The target is a peptidase S24/S26A/S26B/S26C domain-containing protein from Sodalis.

Target sequence: MYSILGRMVMREMMEQGVDLNALVSASAATYYMRSGSSSVNAGIREGALLVVDCSVTPVHGSIVIAAVNGRYVMRRLLLRERPALQHLDKLNDLIDTESLENEQQDGDAAIFGVITYIINDARSKKFDDNPCM

Starting minibinder: SRPLEIMKFLKKVKKKYPDAEILQPNHENEKDTEMIIEIDFKEIPTKELLEEIKKFEEKLRKKYPNIEVEINVSAGRTEEEKKEALKLIKEVFN

A model of the two together, with the target as the first chain:
């Protein structure tokens, strides 16, 4: 085993414990949301705690919270030939952001922030006898 | 729109109290009949801000009468501060 560096890192972690607020880099731009839906492709369970950072510039592939048609939606941002918001599981379900820019003249189509962390409760409520609702 | 109106107000709150923690649900695939926002202030907010939050809650309830809107507020770091804050919050909210 090499390294004095690896030993120093392990010692520091054992002495301070894991601080989840530091891990997610919580700041004044940080918002928390509960997911009202799930996504197999993104690894999101219903009820997951979403860490949303309004200071992060969205890039191609970012999962964002956007306002569309009076609702918050959770979508993947595609920045190719035409910018679009892609459904996380139904990959052919696209919202063209150029069309949303026209609606954005009314203020209805804006990216709120980038999801930086998805925290699923591993216990899950899935022995819930009402899973279809 | 409702999401943009709420985002604008919540950003105003965070500008005044940057370390406040704000939780709200994602509405994409849920029943669109309730909106619960939780705001946890680390210090005791001014009474004026609490009154602004209450007025905003009432505005949303009037504008969207078929949606149950609730803005829950907590504040304080120590148990004594939390008790003091609860008195102030009750005074404003009821």
């Amino acid at each position: 085993m090499y390294s004095i560096l690896g030993r120093m890192v392990m010692r520091e972690m054992m002495e301070q414990g894991v601080d989840l607020n530091a891990l997610v880099s919580a700041s004044a731009a940080t918002y928390y949301m509960r997911s009202g839906s799930s996504s197999v492709n993104a690894g999101i369970r219903e009820g997951a705690l979403l860490v949303v950072d309004c200071s992060v510039t969205p890039v191609h592939g970012s999962i964002v919270i956007a306002a569309v048609n009076g609702r918050y939606v959770m979508r993947r941002l595609l920045l190719r030939e035409r910018p679009a918001l892609q459904h996380l599981d139904k990959l052919n379900d696209l919202i063209d952001t150029e069309s949303l820019e026209n609606e954005q003249q009314d203020g209805d189509a804006a990216i709120f922030g980038v999801i930086t962390y998805i925290i699923n409760d591993a216990r899950s409520k899935k022995f819930d006898d009402n899973p279809c609702m | 729109s409702r999401p943009l109106e709420i985002m604008k107000f919540l950003k105003k709150v965070k500008k005044k109290y940057p370390d406040a923690e704000i939780l709200q649900p994602n509405h994409e695939n849920e029943k669109d009949t309730e909106m619960i926002i939780e705001i946890d202030f680390k210090e005791i907010p001014t009474k004026e801000l609490l009154e602004e939050i209450k007025k905003f809650e009432e505005k949303l309830r009037k504008k969207y009468p078929n949606i149950e809107v609730e803005i829950n507020v907590s504040a304080g770091r120590t148990e004594e501060e939390k008790k003091e804050a609860l008195k102030l919050i009750k005074e404003v909210f009821n």

Every structure and every effect on binding here is a computational prediction, not a measurement.

## Design 1: positions 25 and 82

With proline 25 changed to alanine and lysine 82 to arginine, the binder is predicted to bind far better. Ala25, in its first strand, only grazes target Arg34, much as proline did, and neither residue at 82 makes a lasting contact. Binder His27 gains a backbone hydrogen bond to target Gly36, while contacts with target Ser35 and Arg75 disappear. That trade does not clearly explain the gain. Both changes carry forward into the working design.

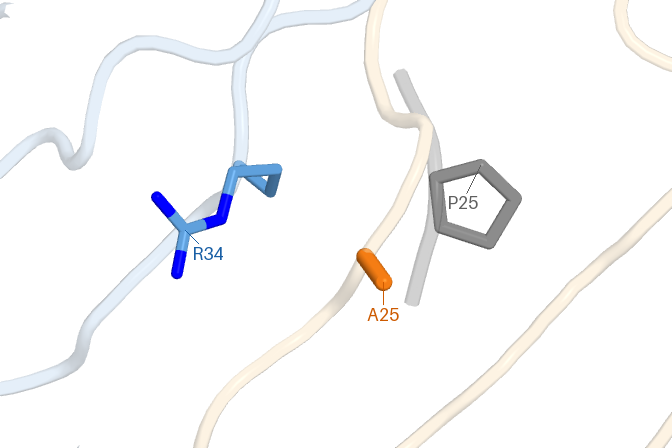
Proline 25 to alanine beside target Arg34, with the old side chain gray, the new one orange and the target blue. Here and below, any dashes link polar atoms that lie close in one sampled model; the text goes by what most predictions agree on, which may be fewer bonds.

## Design 2: positions 38 and 72

Should the binder change glutamate 38 to glutamine and asparagine 72 to aspartate, its affinity is expected to hold steady. Neither position engages the target before or after. Binder His27 loses its bond to target Gly36 at little apparent cost, and the working design stays as it is.

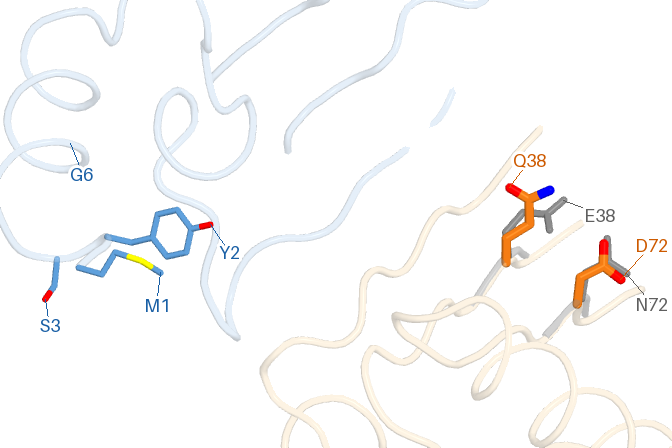
Glutamate 38 to glutamine and asparagine 72 to aspartate, with target Met1, Tyr2, Ser3 and Gly6.

## Design 3: positions 22 and 40

The changes are isoleucine 22 to leucine and aspartate 40 to leucine. Predicted affinity falls sharply. Like isoleucine, Leu22 rests against target Tyr31 and pairs its backbone with Tyr32, while position 40 stays off the interface. Binder Glu21 loses its packing against target Tyr32, but the contacts leave so large a drop unexplained. Neither change is kept.

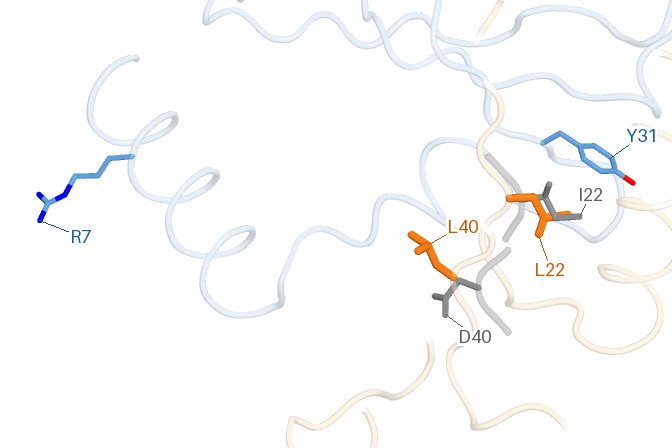
Isoleucine 22 to leucine and aspartate 40 to leucine, with target Arg7 and Tyr31.

## Design 4: positions 2 and 26

In terms of predicted binding, changing arginine 2 to leucine and asparagine 26 to leucine puts the binder ahead of the working design. Leu26 keeps the backbone bond to target Arg34 and adds packing against Ile65, Tyr72 and Met74, a largely nonpolar patch that plausibly suits leucine better than a polar amide. Position 2 gives up a faint touch on target Gly70.

The binder also shifts, bringing its Met35 against target Tyr72 and losing the hydrogen bonds from its Pro3 and His27. Both changes join the working design.

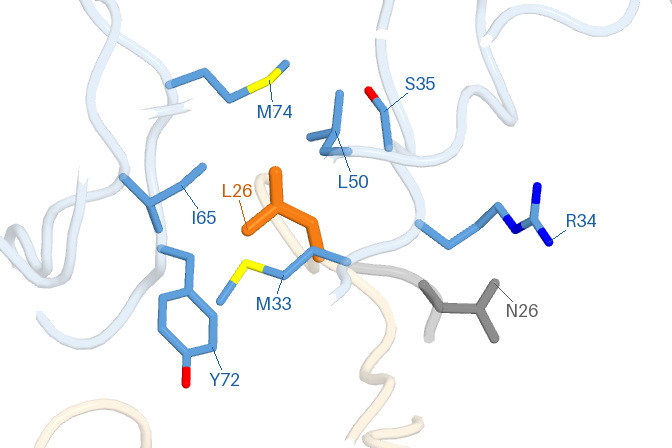
Asparagine 26 to leucine near target Ile65, Tyr72 and Met74, with the old binder laid onto the new pose.

## Design 5: positions 8 and 18

With lysine 8 changed to histidine and proline 18 to phenylalanine, the binder is predicted to bind worse. Position 8 trades a marginal contact with target Gln105 for one with Asp108, and Phe18, despite its size, still only skims target Ser27 and Ala28. Binder Lys11 gains target Cys54, but Met7, Leu26 and Glu28 lose contacts with target Tyr31, Ile65 and Ser37, respectively. The cost may therefore be indirect. Both changes are dropped.

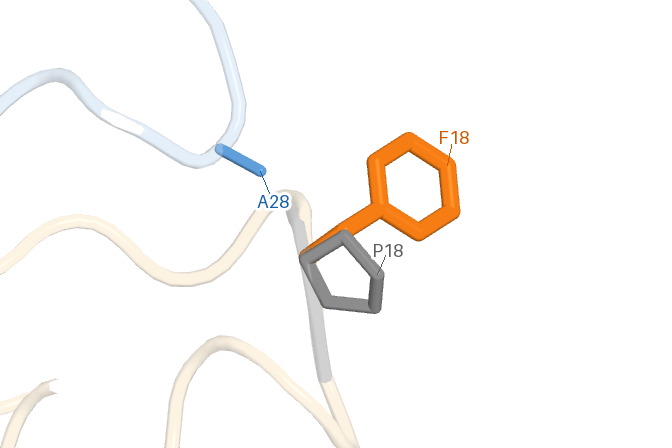
Proline 18 to phenylalanine beside target Ala28.

## Design 6: positions 7 and 18

Should both methionine 7 and proline 18 become lysine, affinity is expected to fall steeply. The binder can no longer be placed reliably on the target. In the working design, which is retained, Met7 lies against target Tyr31, Tyr72 and Phe112, while Pro18 is peripheral. Burying a charge among those rings is a likely problem, though the two changes are not separated.

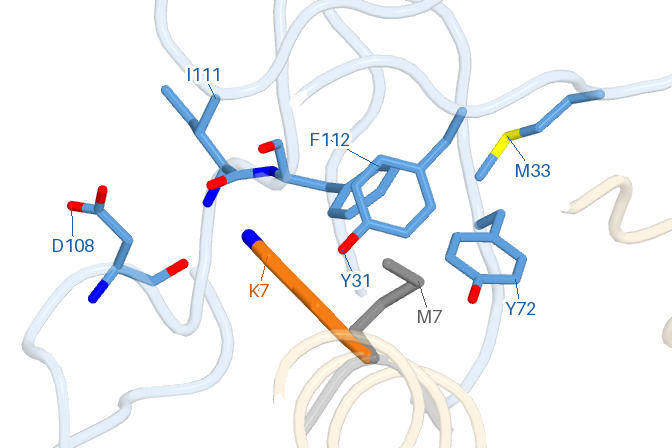
Methionine 7 to lysine, laid onto the earlier pose near target Tyr31, Tyr72 and Phe112.

## Design 7: positions 14 and 24

This design changes lysine 14 to valine and glutamine 24 to threonine. Predicted affinity is far lower, and no dependable bound structure emerges. Lys14 normally reaches from the first helix to pack against target Ala28 and Tyr31 and bond to the backbone of Ser27 and Thr30. Binder Gln24 contacts target Met33 and Tyr72. The shorter replacements may lack the reach for these jobs, and neither is kept.

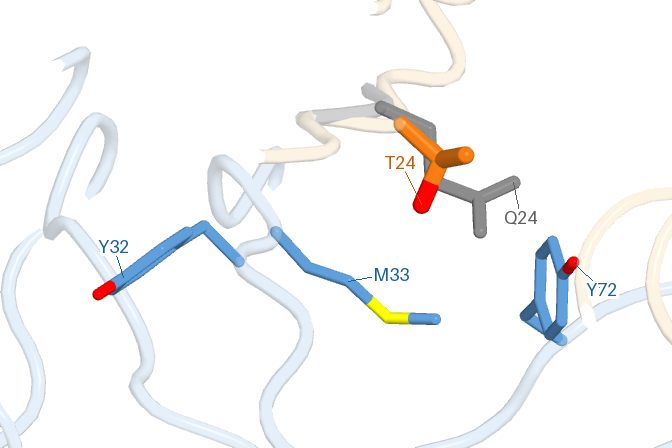
Glutamine 24 to threonine, laid onto the earlier pose near target Tyr32, Met33 and Tyr72.

## Design 8: positions 38 and 82

For modelled binding, changing glutamate 38 to asparagine and arginine 82 to leucine leaves the binder on par with the working design. These sites, in the second strand and third helix, have no persistent target contact in either version, which fits the result. The working design is unchanged.

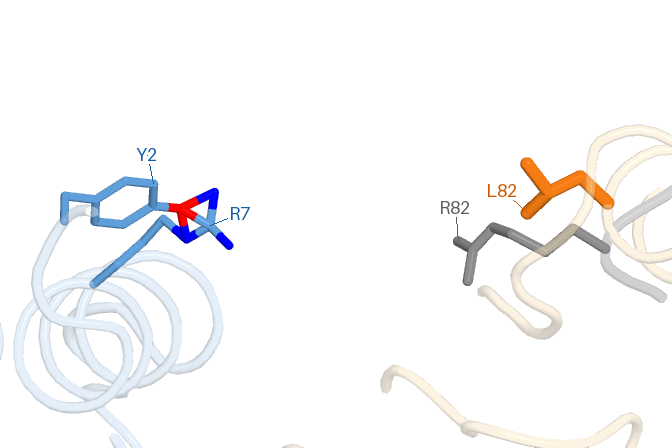
Arginine 82 to leucine, with target Tyr2 and Arg7.

## Design 9: positions 25 and 27

With alanine 25 returned to proline and histidine 27 changed to asparagine, the binder is predicted to bind better. Both positions touch the target only lightly, before and after, and the gains appear next door. Binder Leu26 adds a backbone bond to target Gly36, and binder Glu28 settles against target Val73 while losing its bond to Ser37. Binder Met7 also leaves target Tyr31.

The pair may seat the end of the strand more favorably, and the result cautions against crediting alanine for the gain in design 1. Both changes enter the working design.

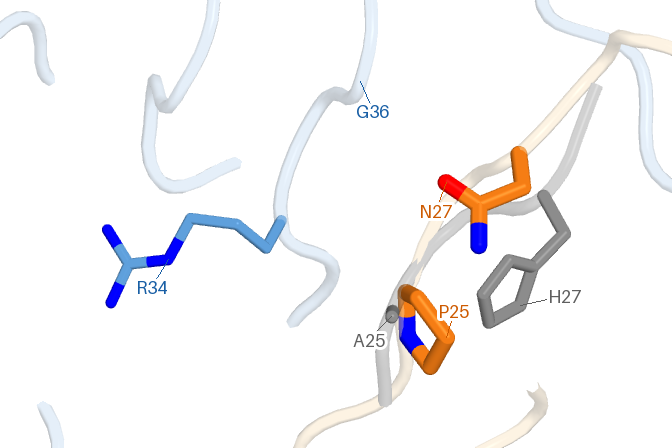
Histidine 27 to asparagine and alanine 25 to proline, with target Arg34 and Gly36.

## Design 10: positions 7 and 79

Should methionine 7 become threonine and glutamate 79 become glutamine, computed affinity drops a long way. Thr7 still meets target Tyr72 and Phe112, even adding a hydrogen bond to the tyrosine, while position 79 loses a slight touch on target Tyr2. However, the binder shifts, and its Pro3 comes away from target Ala67, Gly70 and Arg71. Perhaps a short polar side chain can reach the rings only by pulling the helix out of place. The changes are set aside.

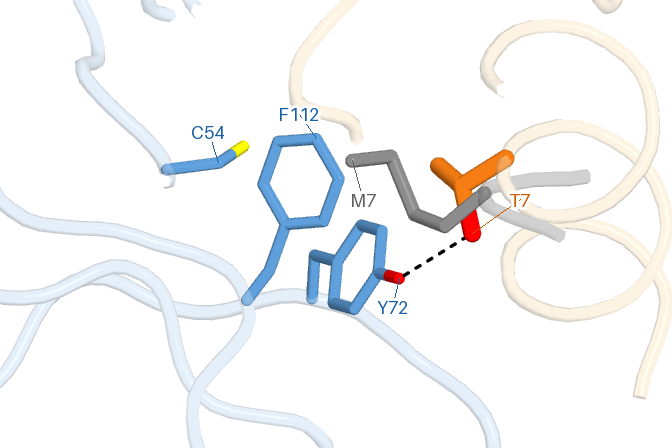
Methionine 7 to threonine, with target Cys54, Tyr72 and Phe112.

## Design 11: positions 14 and 26

Here the changes are lysine 14 to glutamine and leucine 26 to alanine. Predicted affinity worsens greatly. Ala26 keeps its backbone bonds but cannot reach target Ile65, Tyr72 or Met74. Gln14 gives up lysine's charge, yet still packs and hydrogen-bonds around target Ala28 and Tyr31. Lost nonpolar packing is a plausible cause, although position 14 may contribute. New hydrogen bonds from binder Pro3 and Asn27 to target Tyr72 do not compensate, and the working design stands.

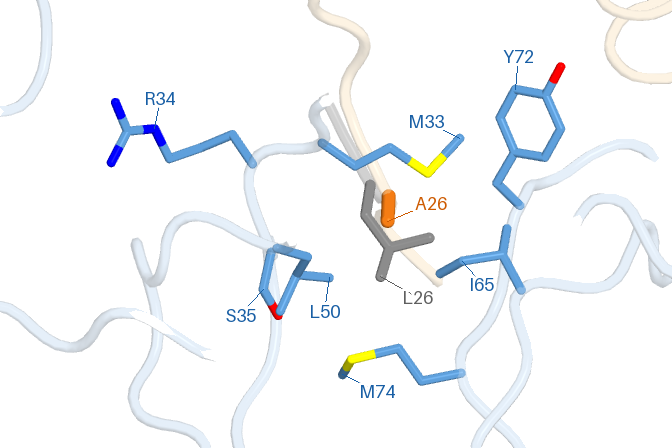
Leucine 26 to alanine, with target Met33, Ile65, Tyr72 and Met74.

## Design 12: positions 18 and 40

In predicted binding, changing proline 18 to leucine and aspartate 40 to alanine roughly matches the working design. Leu18 makes fuller contact with target Ala28, and position 40 loses a glancing one with target Tyr2. Neither original side chain seems essential, which hints that their partner changes mattered in designs 3, 5 and 6, although the replacements differ. Nothing carries forward.

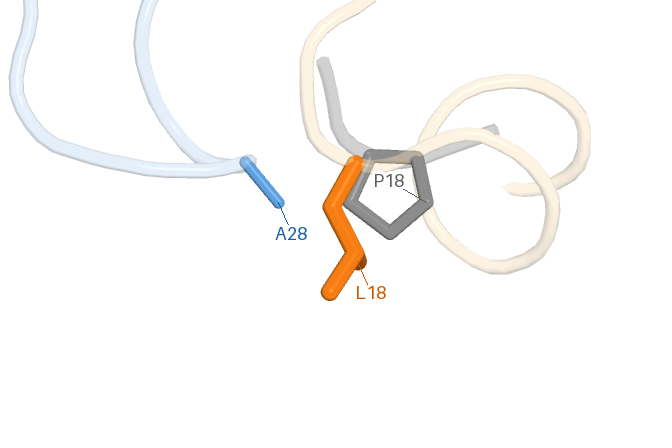
Proline 18 to leucine beside target Ala28.

## Design 13: positions 4 and 10

With leucine 4 changed to tyrosine and leucine 10 to tryptophan, the binder is expected to bind far worse. Position 4 leaves target Ala67 for Asp108, Ala109 and Phe112, and Trp10 presses against target Tyr31. Meanwhile the binder moves: its Pro3 loses target Ala67, and its Lys14 loses the bonds to target Ser27 and Thr30. The bulky rings appear to win new contacts by displacing the first helix from its old ones. Both are discarded.

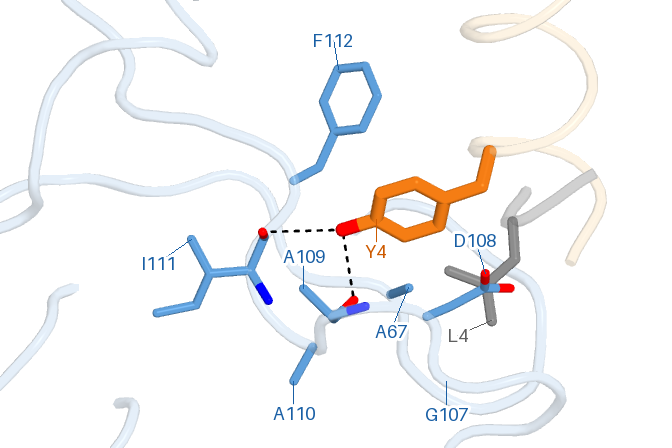
Leucine 4 to tyrosine, with target Ala67, Asp108, Ala109 and Phe112.

## Design 14: positions 24 and 82

Should glutamine 24 become isoleucine and arginine 82 become lysine, predicted affinity stays about level. Ile24 preserves the backbone pairing with target Tyr32 and Arg34 and the packing against Met33 and Tyr72. It loses the hydrogen bond to Tyr72 but reaches Phe112, so nonpolar contact may stand in for a polar one. Lys82 lacks the contact with target Tyr2 that Arg82 now makes. The working design is retained.

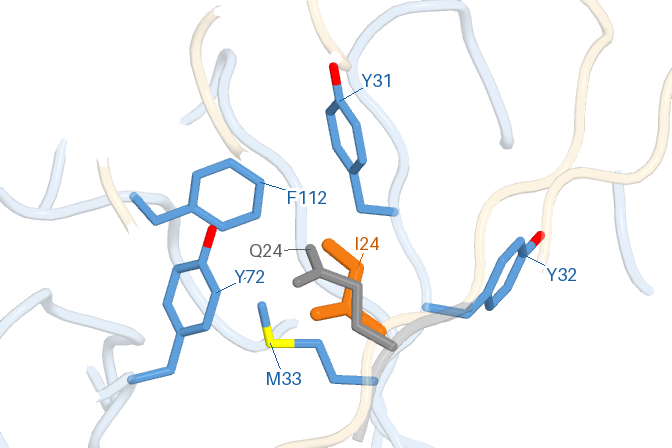
Glutamine 24 to isoleucine, with target Met33, Tyr72 and Phe112.

## Design 15: positions 26 and 82

The changes are leucine 26 to asparagine and arginine 82 to lysine. Modelled affinity declines. Asn26 keeps the backbone bonds but loses packing against target Met33, Ile65, Tyr72 and Met74. Lys82 leaves target Tyr2 and sits near the like charge of target Arg7. Since design 14 tolerates that lysine, losing the leucine is the likelier cause. Neither change is adopted.

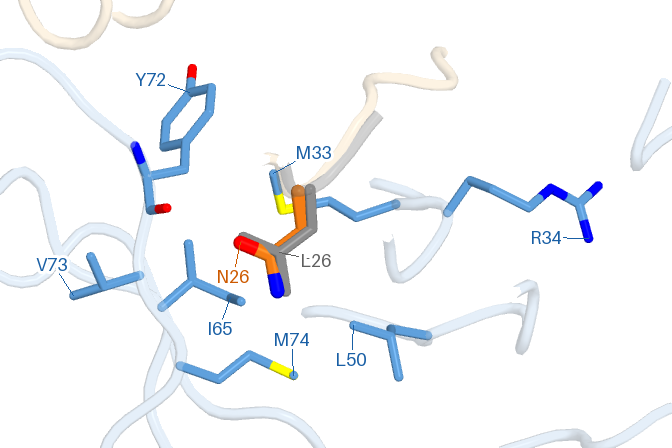
Leucine 26 to asparagine, with target Met33, Ile65, Tyr72 and Met74.

## Design 16: positions 7 and 21

In terms of predicted binding, changing methionine 7 and glutamate 21 to lysine leaves the binder far behind the working design. Its position on the target becomes uncertain, so only the old contacts offer clues. A charge again replaces the methionine facing target Tyr72 and Phe112, and lysine cannot accept hydrogen bonds as Glu21 can from target Ser3 and the backbone of Ile4. Either change could hurt, and both are dropped.

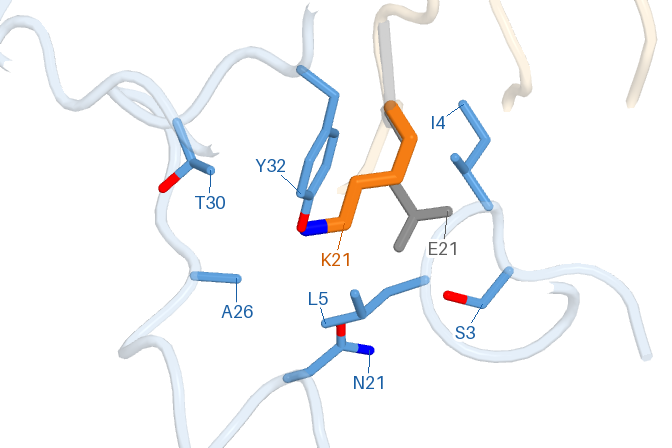
Glutamate 21 to lysine, laid onto the earlier pose near target Ser3, Ile4 and Tyr32.

## What the target asks of a binder

Design 9 is the best overall, with a confidently modelled interface and far better predicted binding than the start. It carries arginine 2 to leucine, asparagine 26 to leucine, histidine 27 to asparagine and lysine 82 to arginine, with Pro25 restored.

Final sequence: SLPLEIMKFLKKVKKKYPDAEILQPLNENEKDTEMIIEIDFKEIPTKELLEEIKKFEEKLRKKYPNIEVEINVSAGRTEEERKEALKLIKEVFN

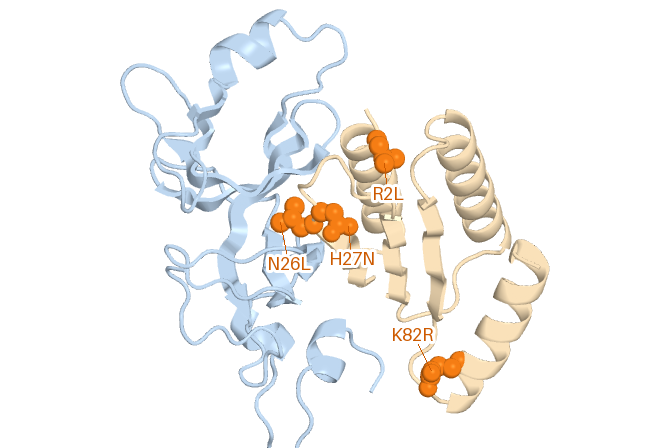
The final complex, with the target pale blue, the binder pale orange and side chains that differ from the start as orange spheres.

The predictions favor a binder strand whose positions 22, 24 and 26 pair with the backbone of target Tyr32, Arg34 and Gly36. Because changes come in pairs, the side-chain preferences are inferences. The best supported is a leucine-sized nonpolar group at 26, covering target Met33, Ile65, Tyr72 and Met74. Position 24 accepts glutamine or isoleucine, while Ile22 and the hydrogen-bonding Glu21 are safest left alone.

On the binder's first helix, the predictions favor Pro3 and Leu4 against target Ala67, a long, uncharged methionine at 7 against target Tyr72 and Phe112, and a lysine at 14 reaching the target backbone. Binder positions 18, 38, 40 and 82 tolerate at least some substitutions.

The predictions disfavor a charged or short polar residue at 7, a small or polar one at 26, and bulky aromatics placed together at 4 and 10.